# Antibody Fv variants against the UPF0235 protein ESZ00_16830

The target is the Silvibacterium UPF0235 protein ESZ00_16830, or possibly one domain of it: MRDEPGGVTIAVRVTPRASRSKITGIYEDPDGARVKIALAAPPVDGKANDALLAFMADVLGVPRSTVTLVAGDTSRSKRLRVAGILARDVCALLDRR

The starting antibody Fv is: VH: QVQLVQSGAEVKKPGASVKVSCKASGYSIDDGKVHWVRQAPGQGLEWIGEFIDYLDQPNYNEKFKSKATMTVDTSTNTAYMELSSLRSEDTAVYYCASVIYRYGYPSRAYWGQGTLVTVSS VL: DIQMTQSPSSLSASVGDRVTITCSASSSVNLLYWYQQKPGKAPKLLIYDASNLESGVPSRFSGSGSGTDYTFTISSLQPEDIATYYCQQRRGRTYTFGQGTKVEIK

Folding the sequences together gives this model.
């Protein structure tokens, strides 16, 4: 996750076809921290991407319109942009306790 | 049909505890967040907290952290809120709500009928 | 803590009148909801995300605003709209109701 002008970019790894959507972890890889998500959506690109963006908006408590897909349309490894939020706030909201 | 049914009214003495149940039918209780809201007689709505389905954890309003304990039992499809150290100020109708903000789509909100908890000496 | 202040606390209007309720936050909020509550009943969600009507809600209800200042409007008040209306904000994991606005018919 990185602060950028006007928002945050979040790297995610998506497992579709879950029985329900959950945040399953945050892990480090060579490209930085990545959020693992089990997603209750079919593996149809348009539907899975829409479900992902909506899920993240709900998790972060932000309007759906502020969450956009910026990379990884057809990949399980995706990058999202969230306007109007800081990286530290995203980390706090995603952390399982 | 989709429905939340709460346990019946309770009368308690100061210092006691009460556990309010909220049973879901027509859907799985863990398909969304479960919110708890109270309303003292003649007063407005007050958010107590929520049980967050995707974290399997409660999230409390700071005012209620030491008073409320929220749990979900998926095997009985029931949410619970326990209130401890009751005072007369805790006299209110307590509502559960399963508020489903399904991934940015129009939500479905289901409310229980409310449970009156009366605390008197 | 974000405080939510509704204005007015109560109002009385005639059938057909335009009714406006405001909700002001002590600091910027992310999501705003409007609820209707009739006496003896649980609240009902009318508007989510400041301006989106919940399914089945009549089009005479509307909402607008952003940041700290939000407005709820009934374009033509009907007898069945007698209720108390609440705003509620969400920022992160924090939710706060306004104090409510009681709407009555003259």
């Amino acid at each position: 996750m990185r602060d950028e002008p006007g928002g945050v970019t979040i790297a995610v790894r998506v497992t579709p076809r879950a029985s329900r959507s959950k945040i399953t972890g945050i892990y480090e890889d060579p490209d930085g921290a990545r959020v693992k998500i089990a997603l209750a959506a079919p593996p149809v690109d348009g539907k899975a991407n829409d479900a992902l963006l909506a899920f993240m908006a709900d998790v972060l408590g932000v309007p759906r319109s502020t969450v956009t897909l910026v990379a990884g349309d057809t990949s399980r490894s995706k990058r999202l942009r969230v306007a109007g939020i800081l990286a530290r706030d995203v980390c706090a909201l995603l952390d399982r306790r | 049909q989709v429905q939340l049914v709460q346990s019946g009214a309770e009368v308690k003495k100061p210092g006691a505890s009460v556990k309010v149940s909220c049973k879901a039918s027509g859907y799985s209780i863990d398909d969304g967040k479960v919110h708890w809201v109270r309303q003292a007689p003649g007063q407005g709505l007050e958010w107590i907290g929520e049980f967050i389905d995707y974290l399997d954890q409660p999230n409390y309003n700071e005012k209620f952290k030491s008073k409320a304990t929220m749990t979900v039992d998926t095997s009985t499809n029931t949410a619970y809120m326990e209130l401890s150290s009751l005072r007369s100020e805790d006299t209110a109708v307590y509502y559960c709500a399963s508020v489903i903000y399904r991934y940015g789509y129009p939500s479905r909100a289901y409310w229980g009928q409310g449970t009156l908890v009366t605390v008197s000496s | 803590d974000i405080q939510m202040t509704q204005s007015p606390s109560s109002l009385s209007a005639s059938v057909g009148d335009r009714v406006t309720i405001t909700c002001s936050a002590s600091s910027s909020v992310n999501l705003l909801y409007w609820y209707q509550q009739k006496p003896g009943k649980a609240p009902k969600l009318l508007i989510y995300d400041a301006s989106n009507l919940e399914s089945g809600v009549p089009s005479r209800f509307s909402g607008s605003g952003s940041g700290t200042d939000y407005t709820f409007t009934i374009s033509s008040l009907q007898p069945e709209d007698i209720a108390t209306y609440y705003c509620q904000q969400r920022r992160g994991r924090t939710y706060t109701f306004g104090q409510g606005t009681k709407v009555e018919i003259k």

Heavy- and light-chain residues carry the prefixes H: and L:, and target residues have none. Numbering is sequential along each chain and follows no antibody scheme. All structures and binding changes are computational predictions, not measurements.

The site spans a helix bearing A51, F55, D58 and V59, the following G61–P63 loop, the basic residues R20 and K22, and the C-terminal stretch from L93 to R97. The heavy chain covers the helix and the basic pair. The light chain meets the loop and L93, and both chains reach D58. Each variant is built from and compared with the incumbent, the best design so far.

## CDR-H2 and neighboring loops

H:Y54F/H:D56G/H:Y103W/L:R93H is predicted to bind far more weakly than the starting design. In the incumbent, H:Y54 rests on F55 and V59, H:D56 forms a salt bridge with K22, H:Y103 lies against A51, and L:R93 packs against L93 and hydrogen-bonds to its backbone. The variant cannot be placed reliably, so the loss cannot be traced to one replacement.

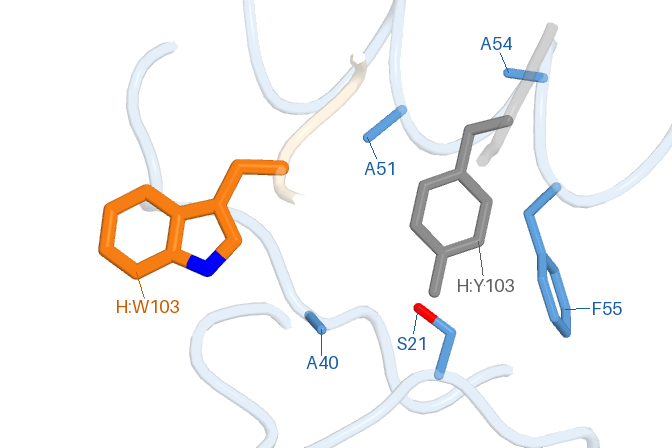
H:Y103W near A51, A54 and F55, with the variant overlaid on the earlier pose; close-ups show old side chains in gray, new ones in orange and target residues in blue. In every panel, a dashed line is a polar contact in that particular model; some don't hold up in repeat predictions, and the text doesn't count them.

H:Y54K/H:L55F also has much weaker predicted binding. It alters the residues lying against F55 and V59 and against R96, respectively, and yields no dependable complex. A lysine charge on that nonpolar patch is a plausible liability, though the larger residue at H:55 may contribute.

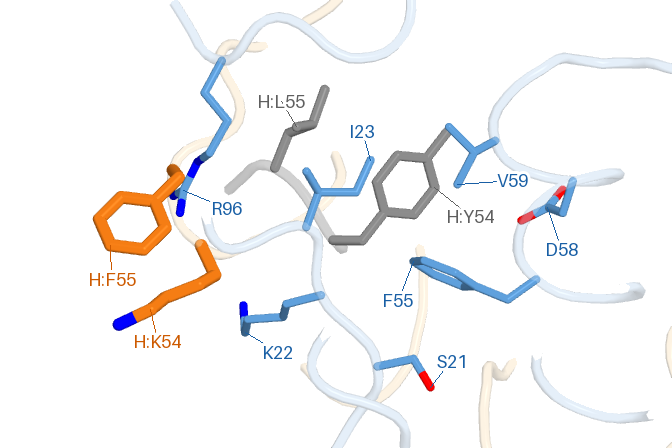
H:Y54K/H:L55F near F55, V59 and R96, overlaid on the earlier pose.

H:D30E/H:K33R/H:Y54F/H:Y103G is predicted to bind better and becomes the incumbent. H:E30 preserves the contacts with R20. H:F54 keeps F55 and V59 and adds both packing and a backbone hydrogen bond with I23. With the H:103 ring gone, the CDR-H3 backbone hydrogen-bonds to A54 through H:G103, and to D58 through H:G103 and H:G104. Meanwhile, H:33 and L:R90 lose their salt bridges to D58. A closer backbone fit may outweigh those losses, but no replacement is isolated.

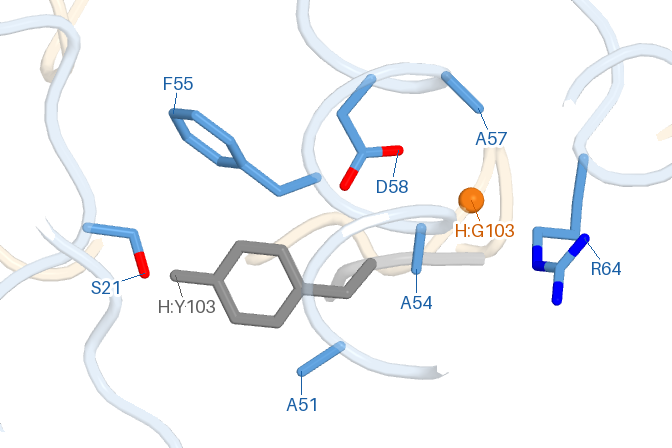
H:Y103G beside A51, A54 and D58.

With H:F54Y/H:Y101Q/L:L31A/L:R93S, the design is predicted to bind worse. The heavy-chain replacements keep their partners, including D58 for H:101. L:A31, however, only grazes G61, where leucine covered G61, V62 and P63, and L:N30 loses its hydrogen bond to G61. L:S93 trades the arginine's contacts with L93 and D95 for a hydrogen bond to R96. Reduced light-chain coverage is a likely cost, despite new hydrogen bonds from H:N59 and L:R90.

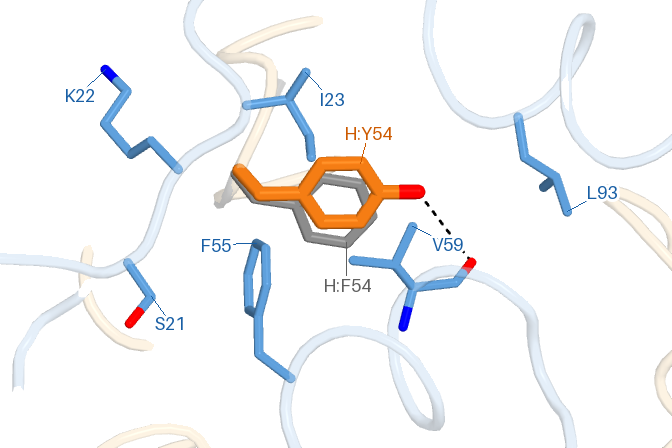
H:F54Y among I23, F55 and V59.

Predicted binding falls sharply with H:D53T/H:D56R. The incumbent has a backbone hydrogen bond from H:D53 to R20 and a salt bridge from H:D56 to K22. The variant has no credible bound arrangement. Removing two acids and adding an arginine probably suits this basic patch poorly.

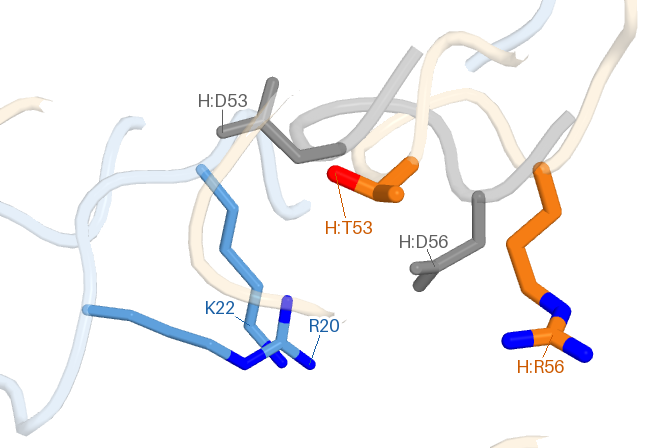
H:D53T/H:D56R facing R20 and K22.

## CDR-L3 and the surface around D58

H:R33K/L:R90I is predicted to bind much worse, and its position on the target is uncertain. H:R33 only brushes D58 in the incumbent, whereas L:R90 hydrogen-bonds to the D58 backbone and packs against G61. Isoleucine cannot supply that side-chain bond, which makes it the more likely culprit, especially as the starting design accommodates H:K33.

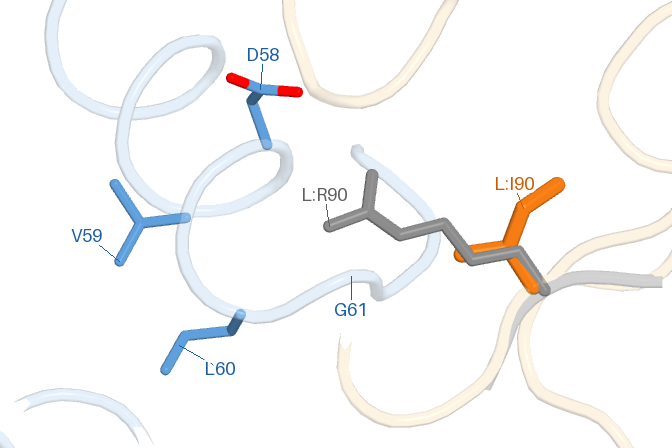
L:R90I beside D58, V59 and G61.

For H:E30D/H:F54M/H:G104Q/L:G92D, predicted binding is again far weaker. The replacements shorten the acid at R20, remove the ring from the I23/F55/V59 patch, and add side chains to two glycines. H:G104 had bonded to D58, and L:G92 had lightly touched L60, G61 and L93. Without a trustworthy structure, these effects cannot be separated.

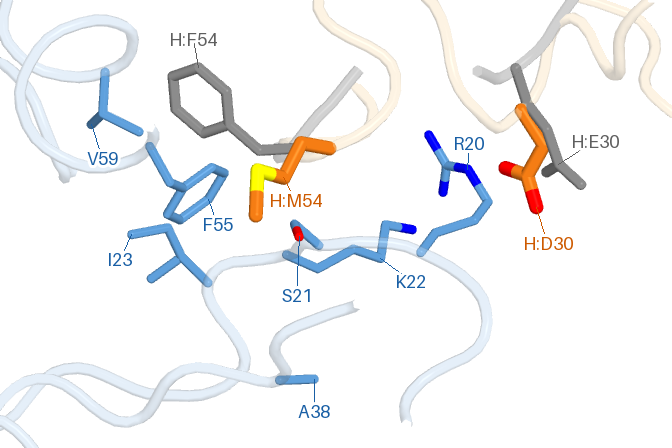
H:E30D/H:F54M near R20, I23, F55 and V59, overlaid on the earlier pose.

H:R102F/L:G92K is predicted to bind more weakly. L:K92 gains a salt bridge with D89, and H:R33 and L:R90 both pair with D58. On the other side, H:F102 loses the arginine's marginal contact with A54 and D58, and both CDR-H3 glycines lose their bonds to D58. L:R93 also moves its hydrogen bond from L93 to D58. Extra salt bridges thus need not improve the prediction when other contacts give way.

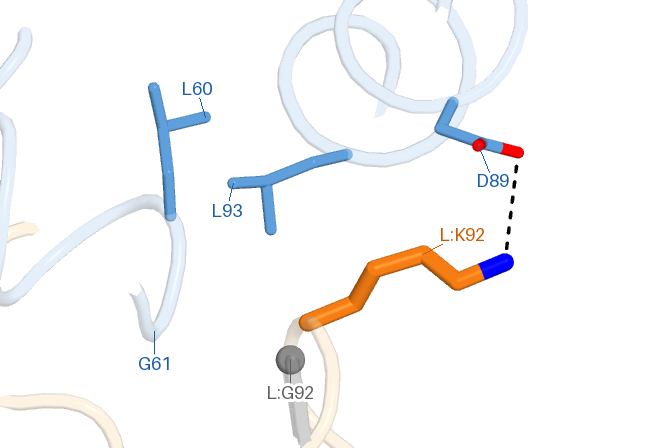
L:G92K near D89 and L93.

A large drop in predicted binding follows H:F54Y/L:G92R. One replacement adds a hydroxyl at the I23/F55/V59 patch, and the other puts a long cation where glycine skimmed L60, G61 and L93. No reliable complex emerges. Tyrosine keeps the H:54 contacts in an earlier variant, so suspicion falls more on the arginine, without proof.

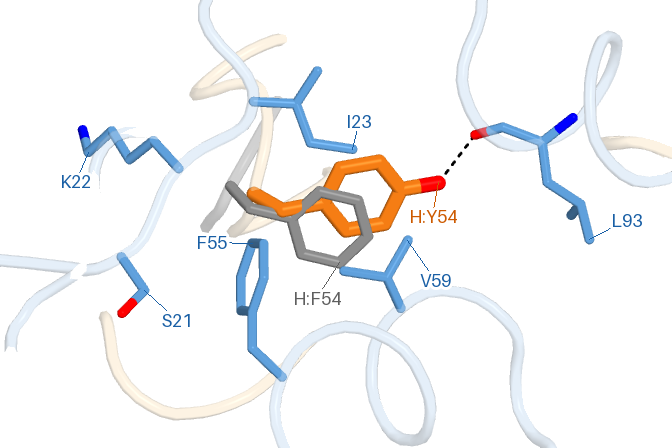
H:F54Y beside I23, F55 and V59.

H:D53I/L:L31I is predicted to bind far less tightly, with no well-defined binding mode. The first replacement removes an acid whose backbone bonds to R20. The second moves the branch point of the side chain covering G61, V62 and P63. Either lost charge or altered shape could be responsible.

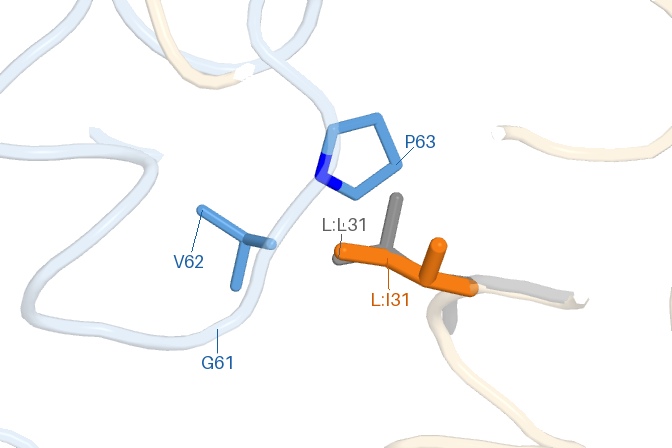
L:L31I against G61, V62 and P63, overlaid on the earlier pose.

H:Y101R/L:G92L is predicted to bind more tightly and is carried forward. Where tyrosine only packed against D58, H:R101 forms a salt bridge with it and packs against F55. L:L92 turns the glycine's glancing contacts into packing on D89 and L93. H:R33 also engages D58, and H:Y105 reaches D50, while the two CDR-H3 glycines release D58. A cation at the acid and a leucine against L93 both make chemical sense, but their shares of the gain are unknown.

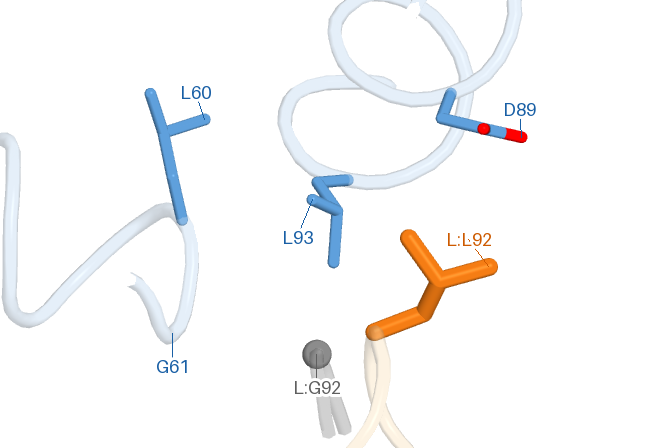
L:G92L beside D89 and L93.

## The CDR-H3 glycines and surrounding contacts

H:E30D/H:R33S/H:D53F/H:G103R is predicted to bind far worse. H:D30 keeps the R20 salt bridge, but H:S33 loses both the salt bridge and the hydrogen bond to D58. H:F53 gives up a backbone bond to K22 and only grazes R20. H:R103 finds no stable partner where glycine skimmed A40, A41 and A51. The Fv shifts, gaining contacts at R96 and R97 while H:Y105 leaves D50 and A51, which suggests a loosened hold on the helix.

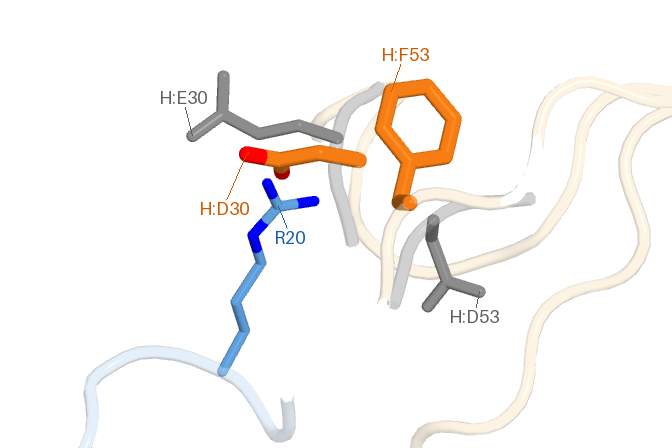
H:E30D/H:D53F around R20.

Much weaker binding is also predicted for H:R33Y/H:G104A/L:D49P/L:R93K. In the incumbent, these positions supply the H:R33 bonds to D58, a backbone bond to A40, a light touch on P63, and the L:R93 contacts with L93. The variant's placement is unresolved. Losing the H:33 charge or constraining CDR-L2 with proline could each matter.

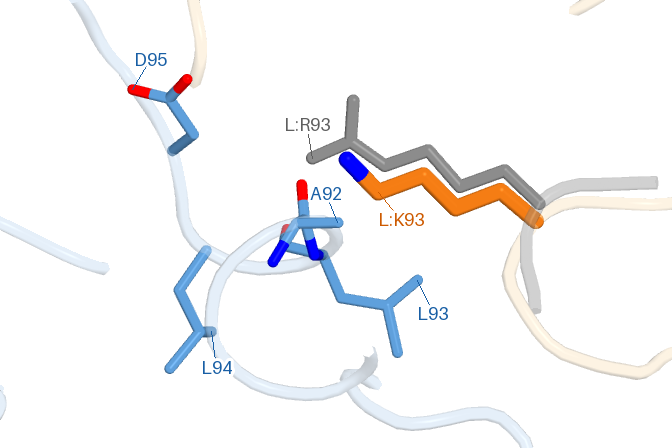
L:R93K near L93 and D95, overlaid on the earlier pose.

H:G104A/L:N30R leaves predicted binding about unchanged, so the incumbent stays. H:A104 exchanges the A40 backbone bond for packing on D50. Unlike the loosely placed asparagine, L:R30 packs on V62, P63 and G84 and hydrogen-bonds to the backbone of A83 and G84. H:D56 gains a salt bridge to R20 as H:D31 loses one, H:R101 adds packing on D58, and the H:D53–K22 and H:Y105–D50 contacts disappear. The gains and losses appear to cancel.

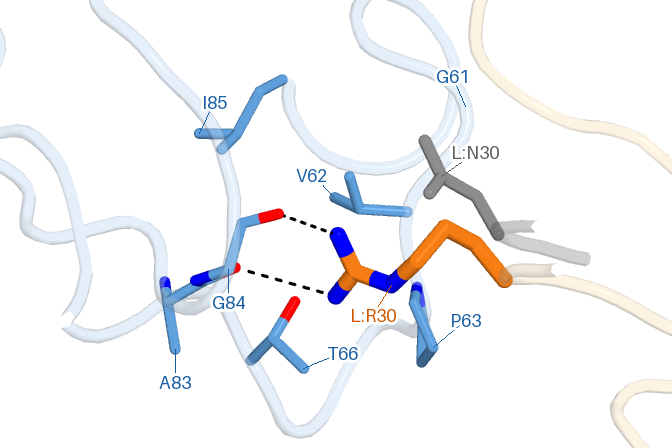
L:N30R near V62, P63, A83 and G84.

H:G104A/L:R91Y is predicted to bind better and becomes the incumbent. The alanine again trades A40 for D50, H:D56 takes over from H:D31 at R20, and H:R101 packs on D58. H:Y105 leaves D50 and A51. Neither arginine nor tyrosine at L:91 contacts the target consistently, so any effect there is presumably indirect. Much the same heavy-chain changes accompany the preceding neutral result, and the contacts do not fully explain this gain.

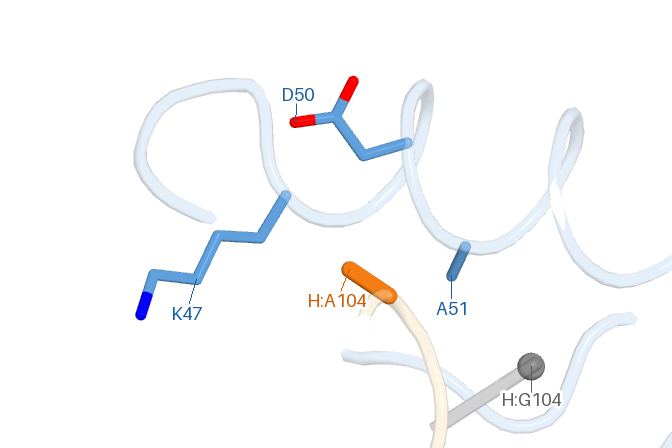
H:G104A near K47, D50 and A51, with the previous binder overlaid on the new pose.

## CDR-L1 and the F55 patch

L:N30R/L:L32Y is predicted to bind much more weakly. Here L:R30 only brushes P63, whereas asparagine skimmed G61 through P63, and L:32 has no persistent target contact before or after. The H:D56–R20 salt bridge is lost, as are the hydrogen bonds from L:R90 to V59 and from L:R93 to D95. The larger tyrosine may disturb neighboring loops.

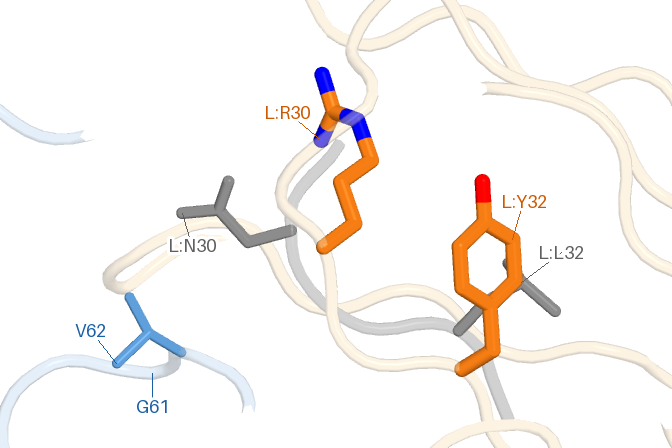
L:N30R/L:L32Y near G61 and V62.

With H:S28T/L:N30R, predicted binding is worse. H:28 stays clear of the target with either side chain. L:R30 packs on V62 and G84 and bonds to the backbone of A83 and G84, but the H:R33–D58 and L:R93–D95 hydrogen bonds disappear. Each of the three variants carrying L:N30R loses contacts elsewhere, and none improves the prediction.

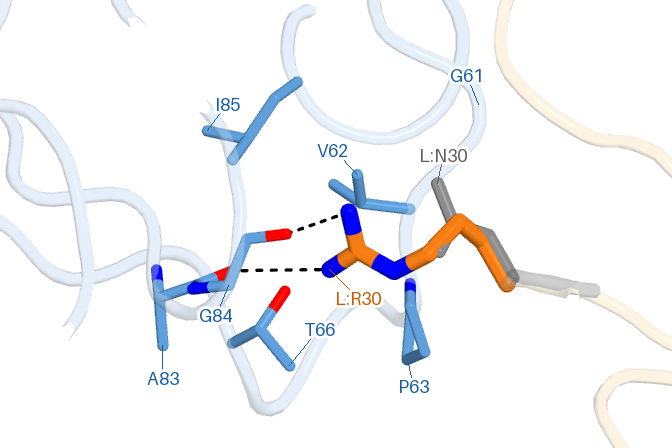
L:N30R beside V62, A83 and G84.

H:F54L/H:G103I is predicted to bind far worse. H:L54 keeps F55, V59 and the I23 backbone bond, but packs on S21 instead of I23. H:I103 presses against A41 and A51, where glycine only skimmed A51 and A54. H:D31 regains R20 and L:L92 reaches I85, but the H:D56–R20, H:Q57–R97 and H:R101–F55 contacts are lost. Poorer filling of the patch, crowding by isoleucine, or both may be responsible.

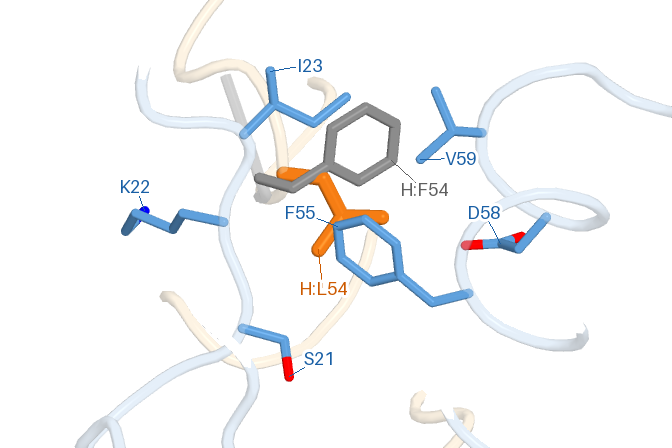
H:F54L among S21, I23, F55 and V59.

## What the target wants from a binder

The best design carries H:D30E/H:K33R/H:Y54F/H:Y101R/H:Y103G/H:G104A/L:R91Y/L:G92L. It has a confidently modelled interface and is predicted to bind far more tightly than the starting Fv.

Its sequence is: VH: QVQLVQSGAEVKKPGASVKVSCKASGYSIEDGRVHWVRQAPGQGLEWIGEFIDFLDQPNYNEKFKSKATMTVDTSTNTAYMELSSLRSEDTAVYYCASVIRRGAYPSRAYWGQGTLVTVSS VL: DIQMTQSPSSLSASVGDRVTITCSASSSVNLLYWYQQKPGKAPKLLIYDASNLESGVPSRFSGSGSGTDYTFTISSLQPEDIATYYCQQRYLRTYTFGQGTKVEIK

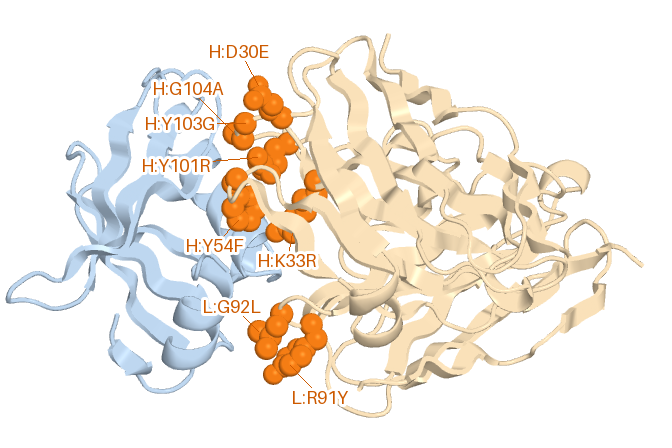
The final complex, with the target in pale blue, the binder in pale orange and side chains that differ from the start as orange spheres.

The predictions favor matching charge in two regions. D58 is surrounded by arginines at H:33, H:101 and L:90, while R20 and K22 are met by H:E30 and H:D56, with H:D53 nearby. They also favor phenylalanine at H:54 against I23, F55 and V59, leucine at L:31 over G61–P63, and leucine at L:92 against D89 and L93. L:R93 and H:Q57 secure the C-terminal backbone, with H:L55 against I23 and R96. Near D50 and A51, the preferred residues are small: glycine at H:103 and alanine at H:104.

The predictions argue against removing the CDR-H2 acids or the cations around D58, placing nonaromatic residues at H:54, adding bulk at H:103, and putting a charge at L:92. Arginine at L:30 can add contacts but shows no predicted benefit. Because every variant combines replacements, these preferences are inferences from combinations rather than single-residue effects.